# Mutating a nanobody against a Legionellales phosphatase

The target is a phosphatase from Legionellales: MKHYMHIANQIPKMEMKADAQAQAWARSARNVLIITNESIAETLTQANATAKRQNQPPLFCLPAGQHLTAKTLNDLIIKTYNNLSSQQSDKDNMTVSEIAWLGVMQQYACTKDGASAAKTKPQAMQHMQALLDF

The starting nanobody, numbered sequentially along the chain, is: EVQLVESGGGTVQPGGSLRLSCEVSGTDFRIIFMGWDRQAPGKQRELVATIFDSGIKAYADSVKGRFAISRDKDKNTVYLEMNNLKPEDTAVYYCDVLYFDIVNGVILRSWGQGTQVTVSS

Structure prediction before any mutation:
Amino acid sequence: MKHYMHIANQIPKMEMKADAQAQAWARSARNVLIITNESIAETLTQANATAKRQNQPPLFCLPAGQHLTAKTLNDLIIKTYNNLSSQQSDKDNMTVSEIAWLGVMQQYACTKDGASAAKTKPQAMQHMQALLDF
Amino acid sequence: EVQLVESGGGTVQPGGSLRLSCEVSGTDFRIIFMGWDRQAPGKQRELVATIFDSGIKAYADSVKGRFAISRDKDKNTVYLEMNNLKPEDTAVYYCDVLYFDIVNGVILRSWGQGTQVTVSS
Repeated sequence: MKHYMHIANQIPKMEMKADAQAQAWARSARNVLIITNESIAETLTQANATAKRQNQPPLFCLPAGQHLTAKTLNDLIIKTYNNLSSQQSDKDNMTVSEIAWLGVMQQYACTKDGASAAKTKPQAMQHMQALLDF
Repeated sequence: EVQLVESGGGTVQPGGSLRLSCEVSGTDFRIIFMGWDRQAPGKQRELVATIFDSGIKAYADSVKGRFAISRDKDKNTVYLEMNNLKPEDTAVYYCDVLYFDIVNGVILRSWGQGTQVTVSS
């Protein structure tokens, strides 16, 4: 998490510079976060699908018609990390995947029947998912 | 497959304290994390506290500073100390475990049957 948060925090600062090397760094840093988040999002989605195929409870429940995107997962990782009450050194030593697991399980709770616990398309959840720019 | 045994629920006055416990038993599994969900009547299930294998803890804002999660690694047991209890904390509390099933090579999530916590004057 330490390197992840460093990269995430530096991207907007480097994009604000009129320096070609800073702009190139920011583009490469964005690509690193996109690939990281796409890989984790696909892995979480497949783990959830595998549990379901084996007639096991889902690990988390997305609202109908939604899926984990790199943008959605990145925003959720940052939100979850910032909301941790743990000391900075402790949460910096967590893996990105640990934070991602916590985030999806908090955000996408399931009903007893294995469906999304969220009401269908709540305005706040749709707005939050659309606010974050990657 | 794992078995979850919850205990420690009950009725308490506002400002009171309770301690929940959950023992995880079985063979050929590895805990990813342990935690506690709660569900009040007519409300959505909410993850209120978690502890990772590293010992790192996370809490919902509604319980931060009042609830404390801890673990005994030797017993695969998770505890929730609930202090300064409020009527809003009245819910069924569920042990919540994410684990790797070594035999089948899959990640699974299990909840306990739940234990009632009632905070009433």

All structures and binding outcomes here are computed predictions, and none has been checked by experiment.

1. Next to the starting design, our first template, the R109Y candidate is predicted to bind the target better. In CDR3, Arg109 lies against the target's Leu59 and Met105 and hydrogen-bonds to the Leu59 backbone. Tyr109 keeps only the Met105 contact, while the backbone of framework Phe67 gains a hydrogen bond to the target's Gln88. An aromatic ring may suit this nonpolar patch better than a charge does. This candidate becomes the template.

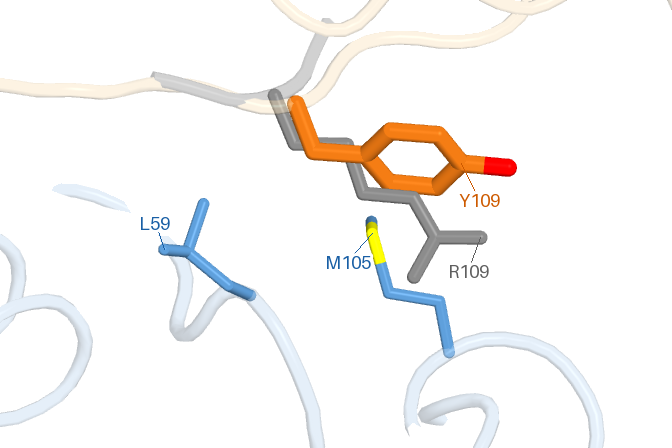
R109Y, with the old side chain in gray, the new one in orange, and the target's Leu59 and Met105 in blue. These views use one predicted model apiece and draw its polar contacts as dashes; the text goes by what most predictions agree on, which may be fewer bonds.

2. The T50Y candidate is expected to bind far more weakly than the template. Both threonine and tyrosine at this CDR2 position rest on the target's Leu102, but in CDR3, Val106 loses the target's Ala51 and Ile107 loses its Leu59. The bulky ring plausibly shifts the nanobody enough to loosen these distant contacts. Thr50 stays.

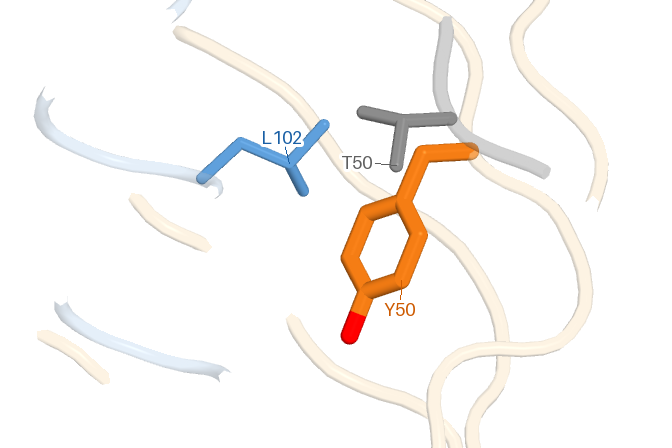
T50Y beside the target's Leu102.

3. Together, K57N and L108Q greatly weaken predicted binding. In CDR2, Lys57 uses its backbone to bond with the target's Asp90, whereas Asn57 bonds to Ser86. Gln108, like the leucine it replaces, touches the target's Gln56. The framework gains some packing, but the nanobody's Phe52, Ala58 and Tyr59 lose contacts with the target's Leu102, Met94 and Ser89, respectively. CDR2 appears to be seated less well, though neither mutation can be singled out. Both are dropped.

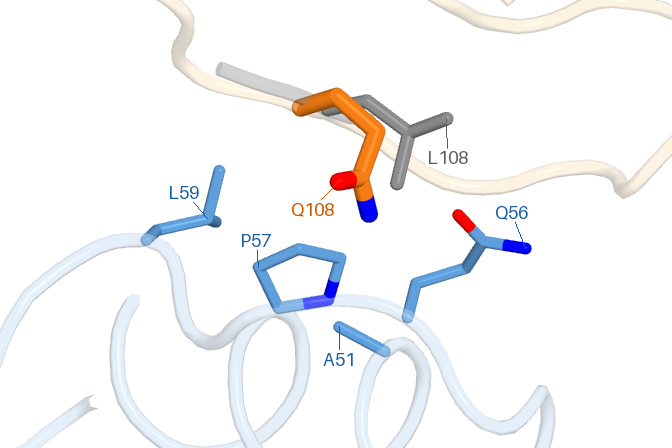
L108Q with the target's Ala51, Gln56, Pro57 and Leu59.

4. Once Y59F is introduced, the modelled interaction stays about as strong. Like Tyr59, Phe59 in CDR2 lies against the target's Gln88 and pairs backbone to backbone with Ser85, although a backbone hydrogen bond to Ser89 disappears. The tyrosine hydroxyl seems to contribute little. The template is unchanged.

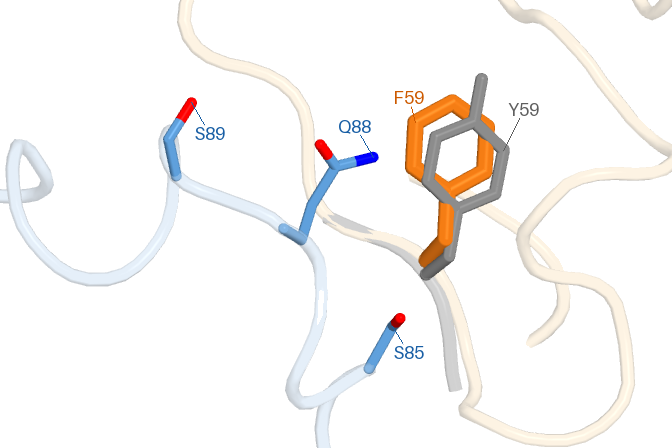
Y59F with the target's Ser85, Gln88 and Ser89.

5. Compared with the template, the S54T candidate is predicted to bind about equally well. Serine and threonine at this CDR2 position both only graze the target's Glu98, so the added methyl group probably has little to engage. Ser54 is retained.

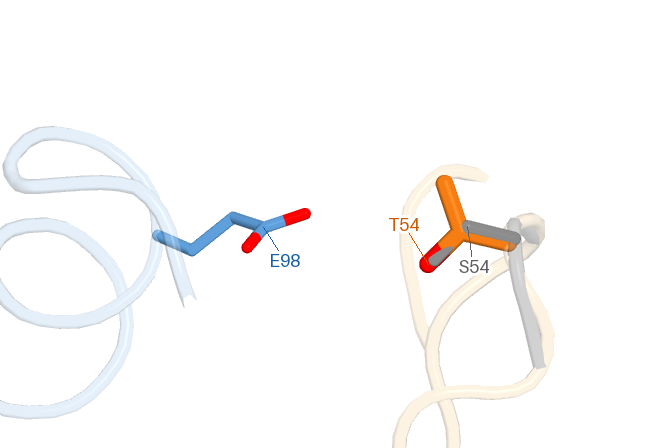
S54T near the target's Glu98.

6. The candidate with F52L and Y59Q is expected to show much weaker binding than the template. Phe52 covers the target's Met94, Glu98 and Leu102, and Tyr59 leans on its Gln88. With both rings gone, the nanobody cannot be placed reliably, so the new contacts are unknown. Lost aromatic packing is a reasonable explanation, but the share of each mutation is unclear. Neither is kept.

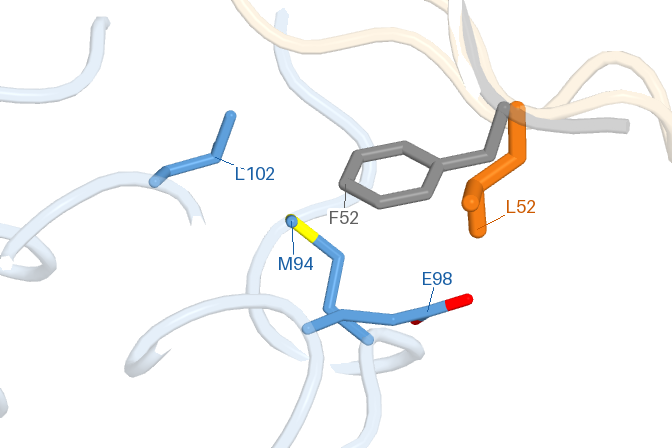
F52L, overlaid on the template's pose, with the target's Met94, Glu98 and Leu102.

7. A58F sharply weakens predicted binding. The methyl group of Ala58 in CDR2 fits against the target's Leu84 and Met94, and the phenylalanine version yields no trustworthy complex. The likely reason is lack of room: a hydrophobic site rewards a larger side chain only if it can hold one. Ala58 stays.

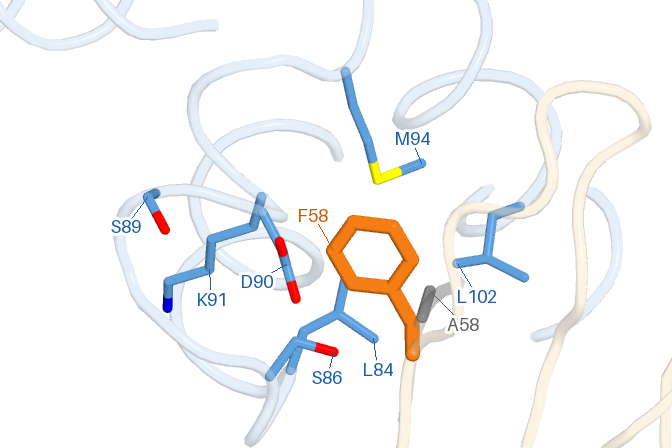
A58F among target residues including Leu84, Ser89, Asp90 and Met94.

8. Once F33Y is introduced, the computed interaction strengthens. Phe33 in CDR1 rests on the target's Leu102, whereas Tyr33 only brushes its Trp101 and Met105. The nanobody's Leu98 also loses contact with that methionine. These contacts do not explain the gain. The candidate becomes the template, now carrying R109Y and F33Y.

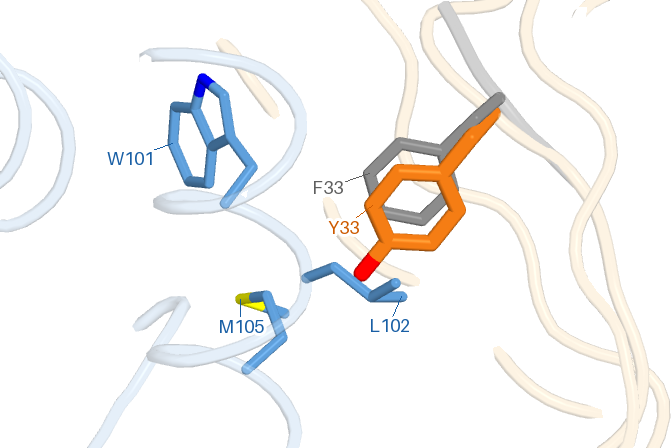
F33Y with the target's Trp101, Leu102 and Met105.

9. Next to the template, the candidate with F52K and Y109M is predicted to bind far worse. Phe52 now lies on the target's Met94 and Glu98, and Tyr109 on its Met105, but the mutant has no dependable binding geometry. Lysine could in principle pair with the glutamate, yet two flexible chains may replace the flat rings poorly. Their effects cannot be separated, and both are discarded.

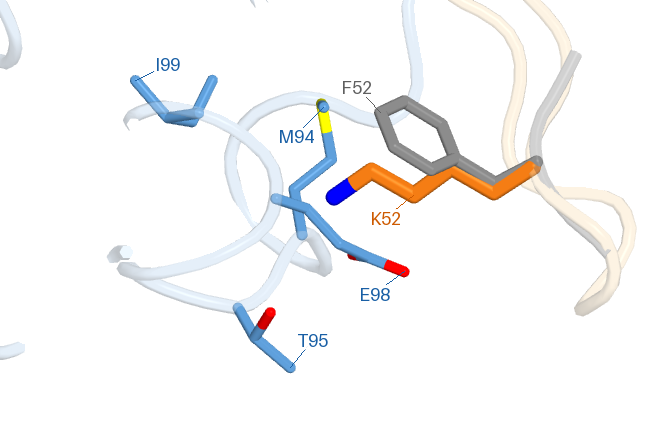
F52K, overlaid on the template's pose, with the target's Met94, Thr95, Glu98 and Ile99.

10. The V106K candidate is expected to bind much more weakly than the template. Val106 in CDR3 nestles against the target's helical residues Thr50, Ala51 and Gln54. With lysine there, the arrangement of the complex becomes uncertain. A compact nonpolar group probably suits this surface, where a long charged chain would have to shed water or move aside. Val106 stays.

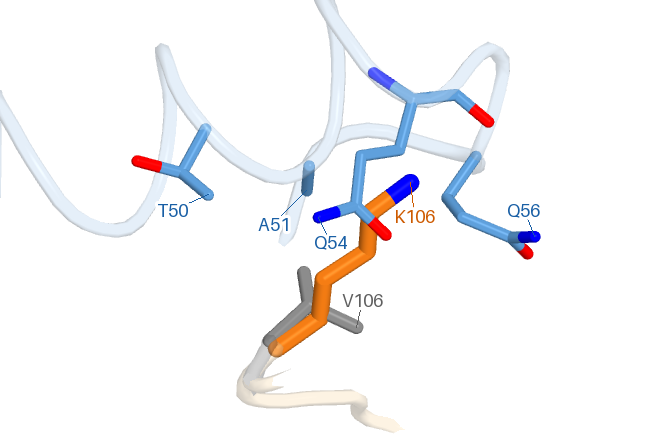
V106K, overlaid on the template's pose, with the target's Thr50, Ala51, Gln54 and Gln56.

11. I56S combined with Y59F improves predicted binding. Ile56 in CDR2 touches the target's Asp90 and Met94, and Ser56 keeps only Met94. Phe59 preserves the tyrosine's contacts, and the nanobody's Ser54 gains a hydrogen bond to the target's Glu98. Since Y59F alone is about neutral in candidate 4, removing hydrophobic bulk beside the aspartate may be what helps, although I56S is not tested alone. Both mutations enter the template.

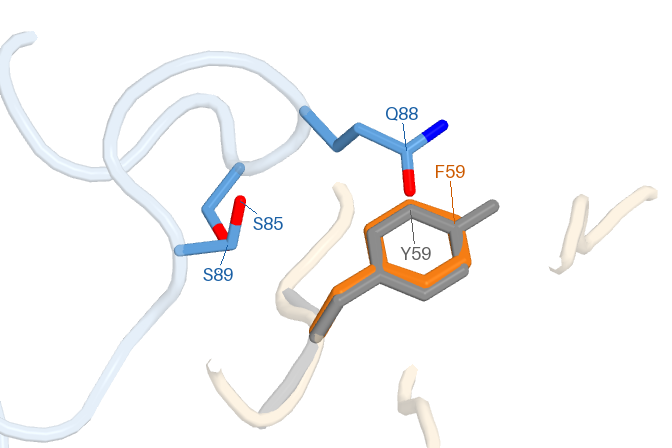
Y59F in this candidate, with the target's Ser85, Gln88 and Ser89.

12. Once F52I is introduced, the modelled interaction weakens severely. Phe52 spans the target's Met94 and Glu98, while the isoleucine candidate finds no convincing placement. This mutation isolates position 52 and suggests that hydrophobicity is not enough: a branched aliphatic chain apparently cannot match the ring's reach and flat face. Phe52 stays.

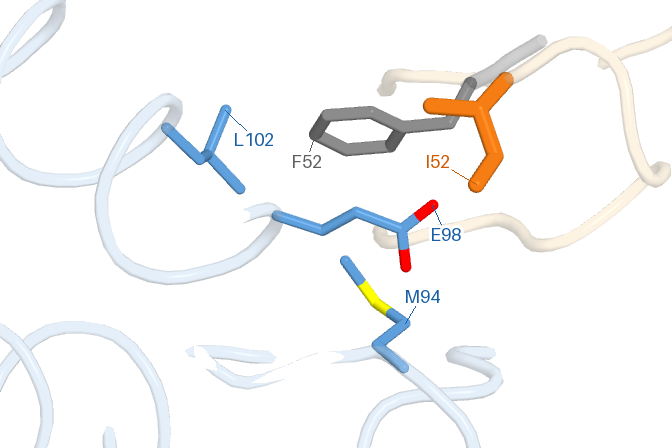
F52I, overlaid on the template's pose, with the target's Met94, Glu98 and Leu102.

13. Relative to the template, the candidate with L98I and G105Y is predicted to bind far worse. In CDR3, Ile98 keeps the leucine's contact with the target's Trp101 and adds Met105. Gly105 skims the target's Thr50 and Gln54, and Tyr105 skims only Thr50. The contacts do not account for so large a loss, though either mutation might strain the loop. Neither is carried forward.

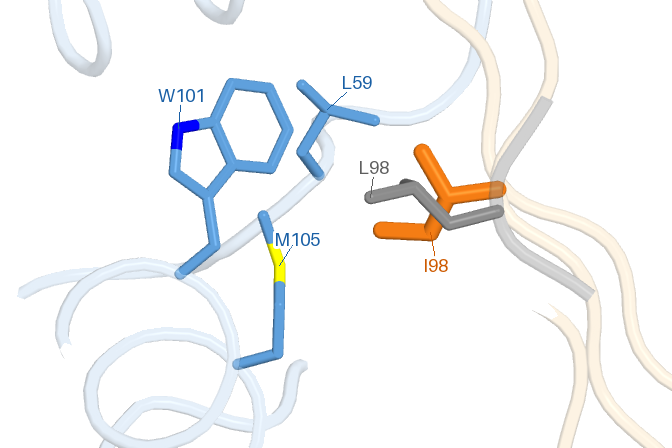
L98I with the target's Leu59, Trp101 and Met105.

14. The candidate with F52D and L108H is expected to show far weaker binding than the template. Phe52 meets the target's Met94 and Glu98, and Leu108 its Gln56, but their replacements cannot be located with confidence. Aspartate removes the ring and may be repelled by the glutamate, which fits the other results at position 52. His108 could also contribute. The template stands.

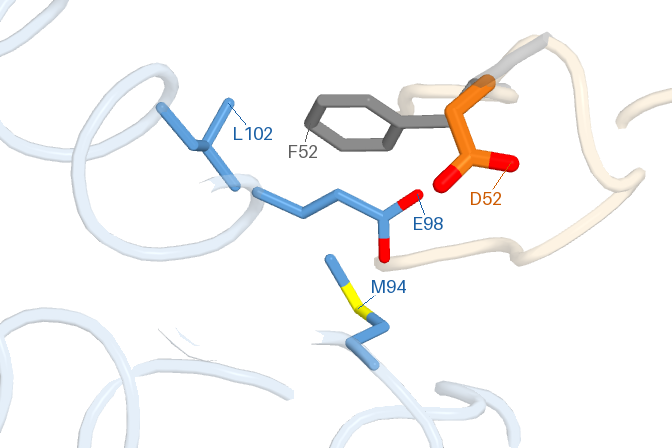
F52D, overlaid on the template's pose, with the target's Met94, Glu98 and Leu102.

15. S56M with K57R greatly weakens computed binding. Met56 extends the serine's contact with the target's Met94 to Asp90 and Asn93. Arg57 keeps the lysine's backbone bonds to Asp90 and adds a salt bridge, while Asn104 in CDR3 loses its backbone bond to the target's Gln54. Added contacts evidently need not help. Renewed bulk at position 56 may be costly, but the mutations are not tested apart. Both are dropped.

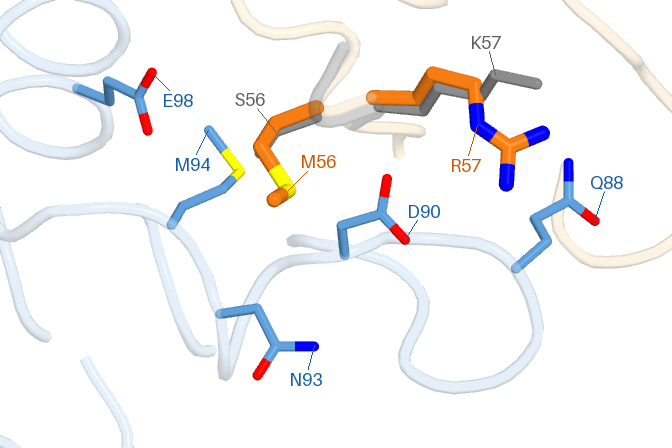
S56M and K57R with the target's Gln88, Asp90, Asn93, Met94 and Glu98.

16. Once S56E is introduced, the predicted interaction becomes much weaker. Ser56 sits against the target's Met94, and no reliable complex emerges with glutamate. The longer, negative side chain would lie near the target's Asp90 and Glu98, so repulsion and crowding are both plausible. Ser56 stays.

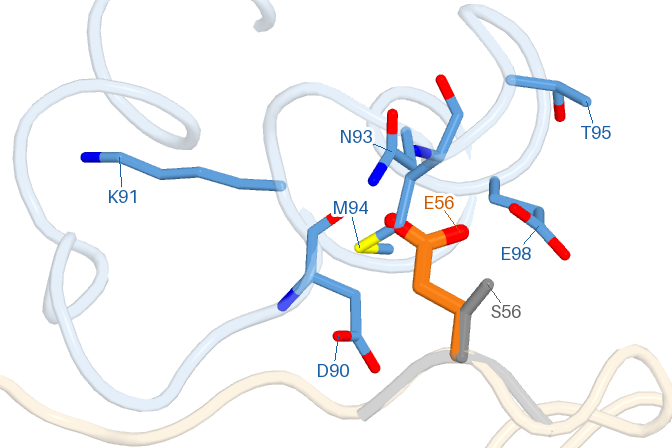
S56E, overlaid on the template's pose, with target residues including Asp90, Met94 and Glu98.

The best design is candidate 11, which carries F33Y, I56S, Y59F and R109Y and is predicted to bind far better than the starting nanobody. Its sequence is: EVQLVESGGGTVQPGGSLRLSCEVSGTDFRIIYMGWDRQAPGKQRELVATIFDSGSKAFADSVKGRFAISRDKDKNTVYLEMNNLKPEDTAVYYCDVLYFDIVNGVILYSWGQGTQVTVSS

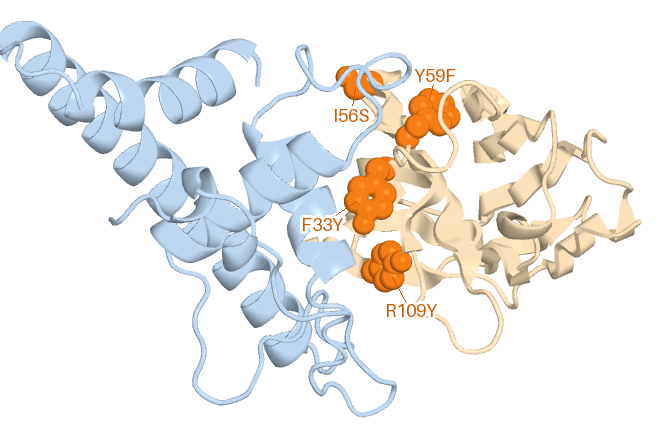
The final complex, with the target in pale blue, the nanobody in pale orange, and the side chains changed from the start as orange spheres.

Against this target, the predictions favor a closely fitted CDR2. They prefer phenylalanine at nanobody position 52, over the target's Met94 and Glu98, and small side chains at positions 50 and 58, facing its Leu102 and Leu84. The best design also has a small, neutral serine at 56, while position 59 accepts phenylalanine or tyrosine and position 54 tolerates serine or threonine. The backbones of Lys57, Phe59 and nearby framework residues hydrogen-bond along the target's stretch from Asn83 to Asp90, and framework Asp37 and Leu47 hold its Gln106.

In CDR3, the favored surface is largely nonpolar: Val106 against the target helix around Ala51, Leu98 and Ile107 on the target's Trp101, and tyrosine rather than arginine at 109, on its Met105. Tyrosine is also preferred at position 33 in CDR1, for reasons the contacts leave open. The predictions argue against removing the ring at 52, placing large rings at 50 or 58, and introducing glutamate at 56 or lysine at 106.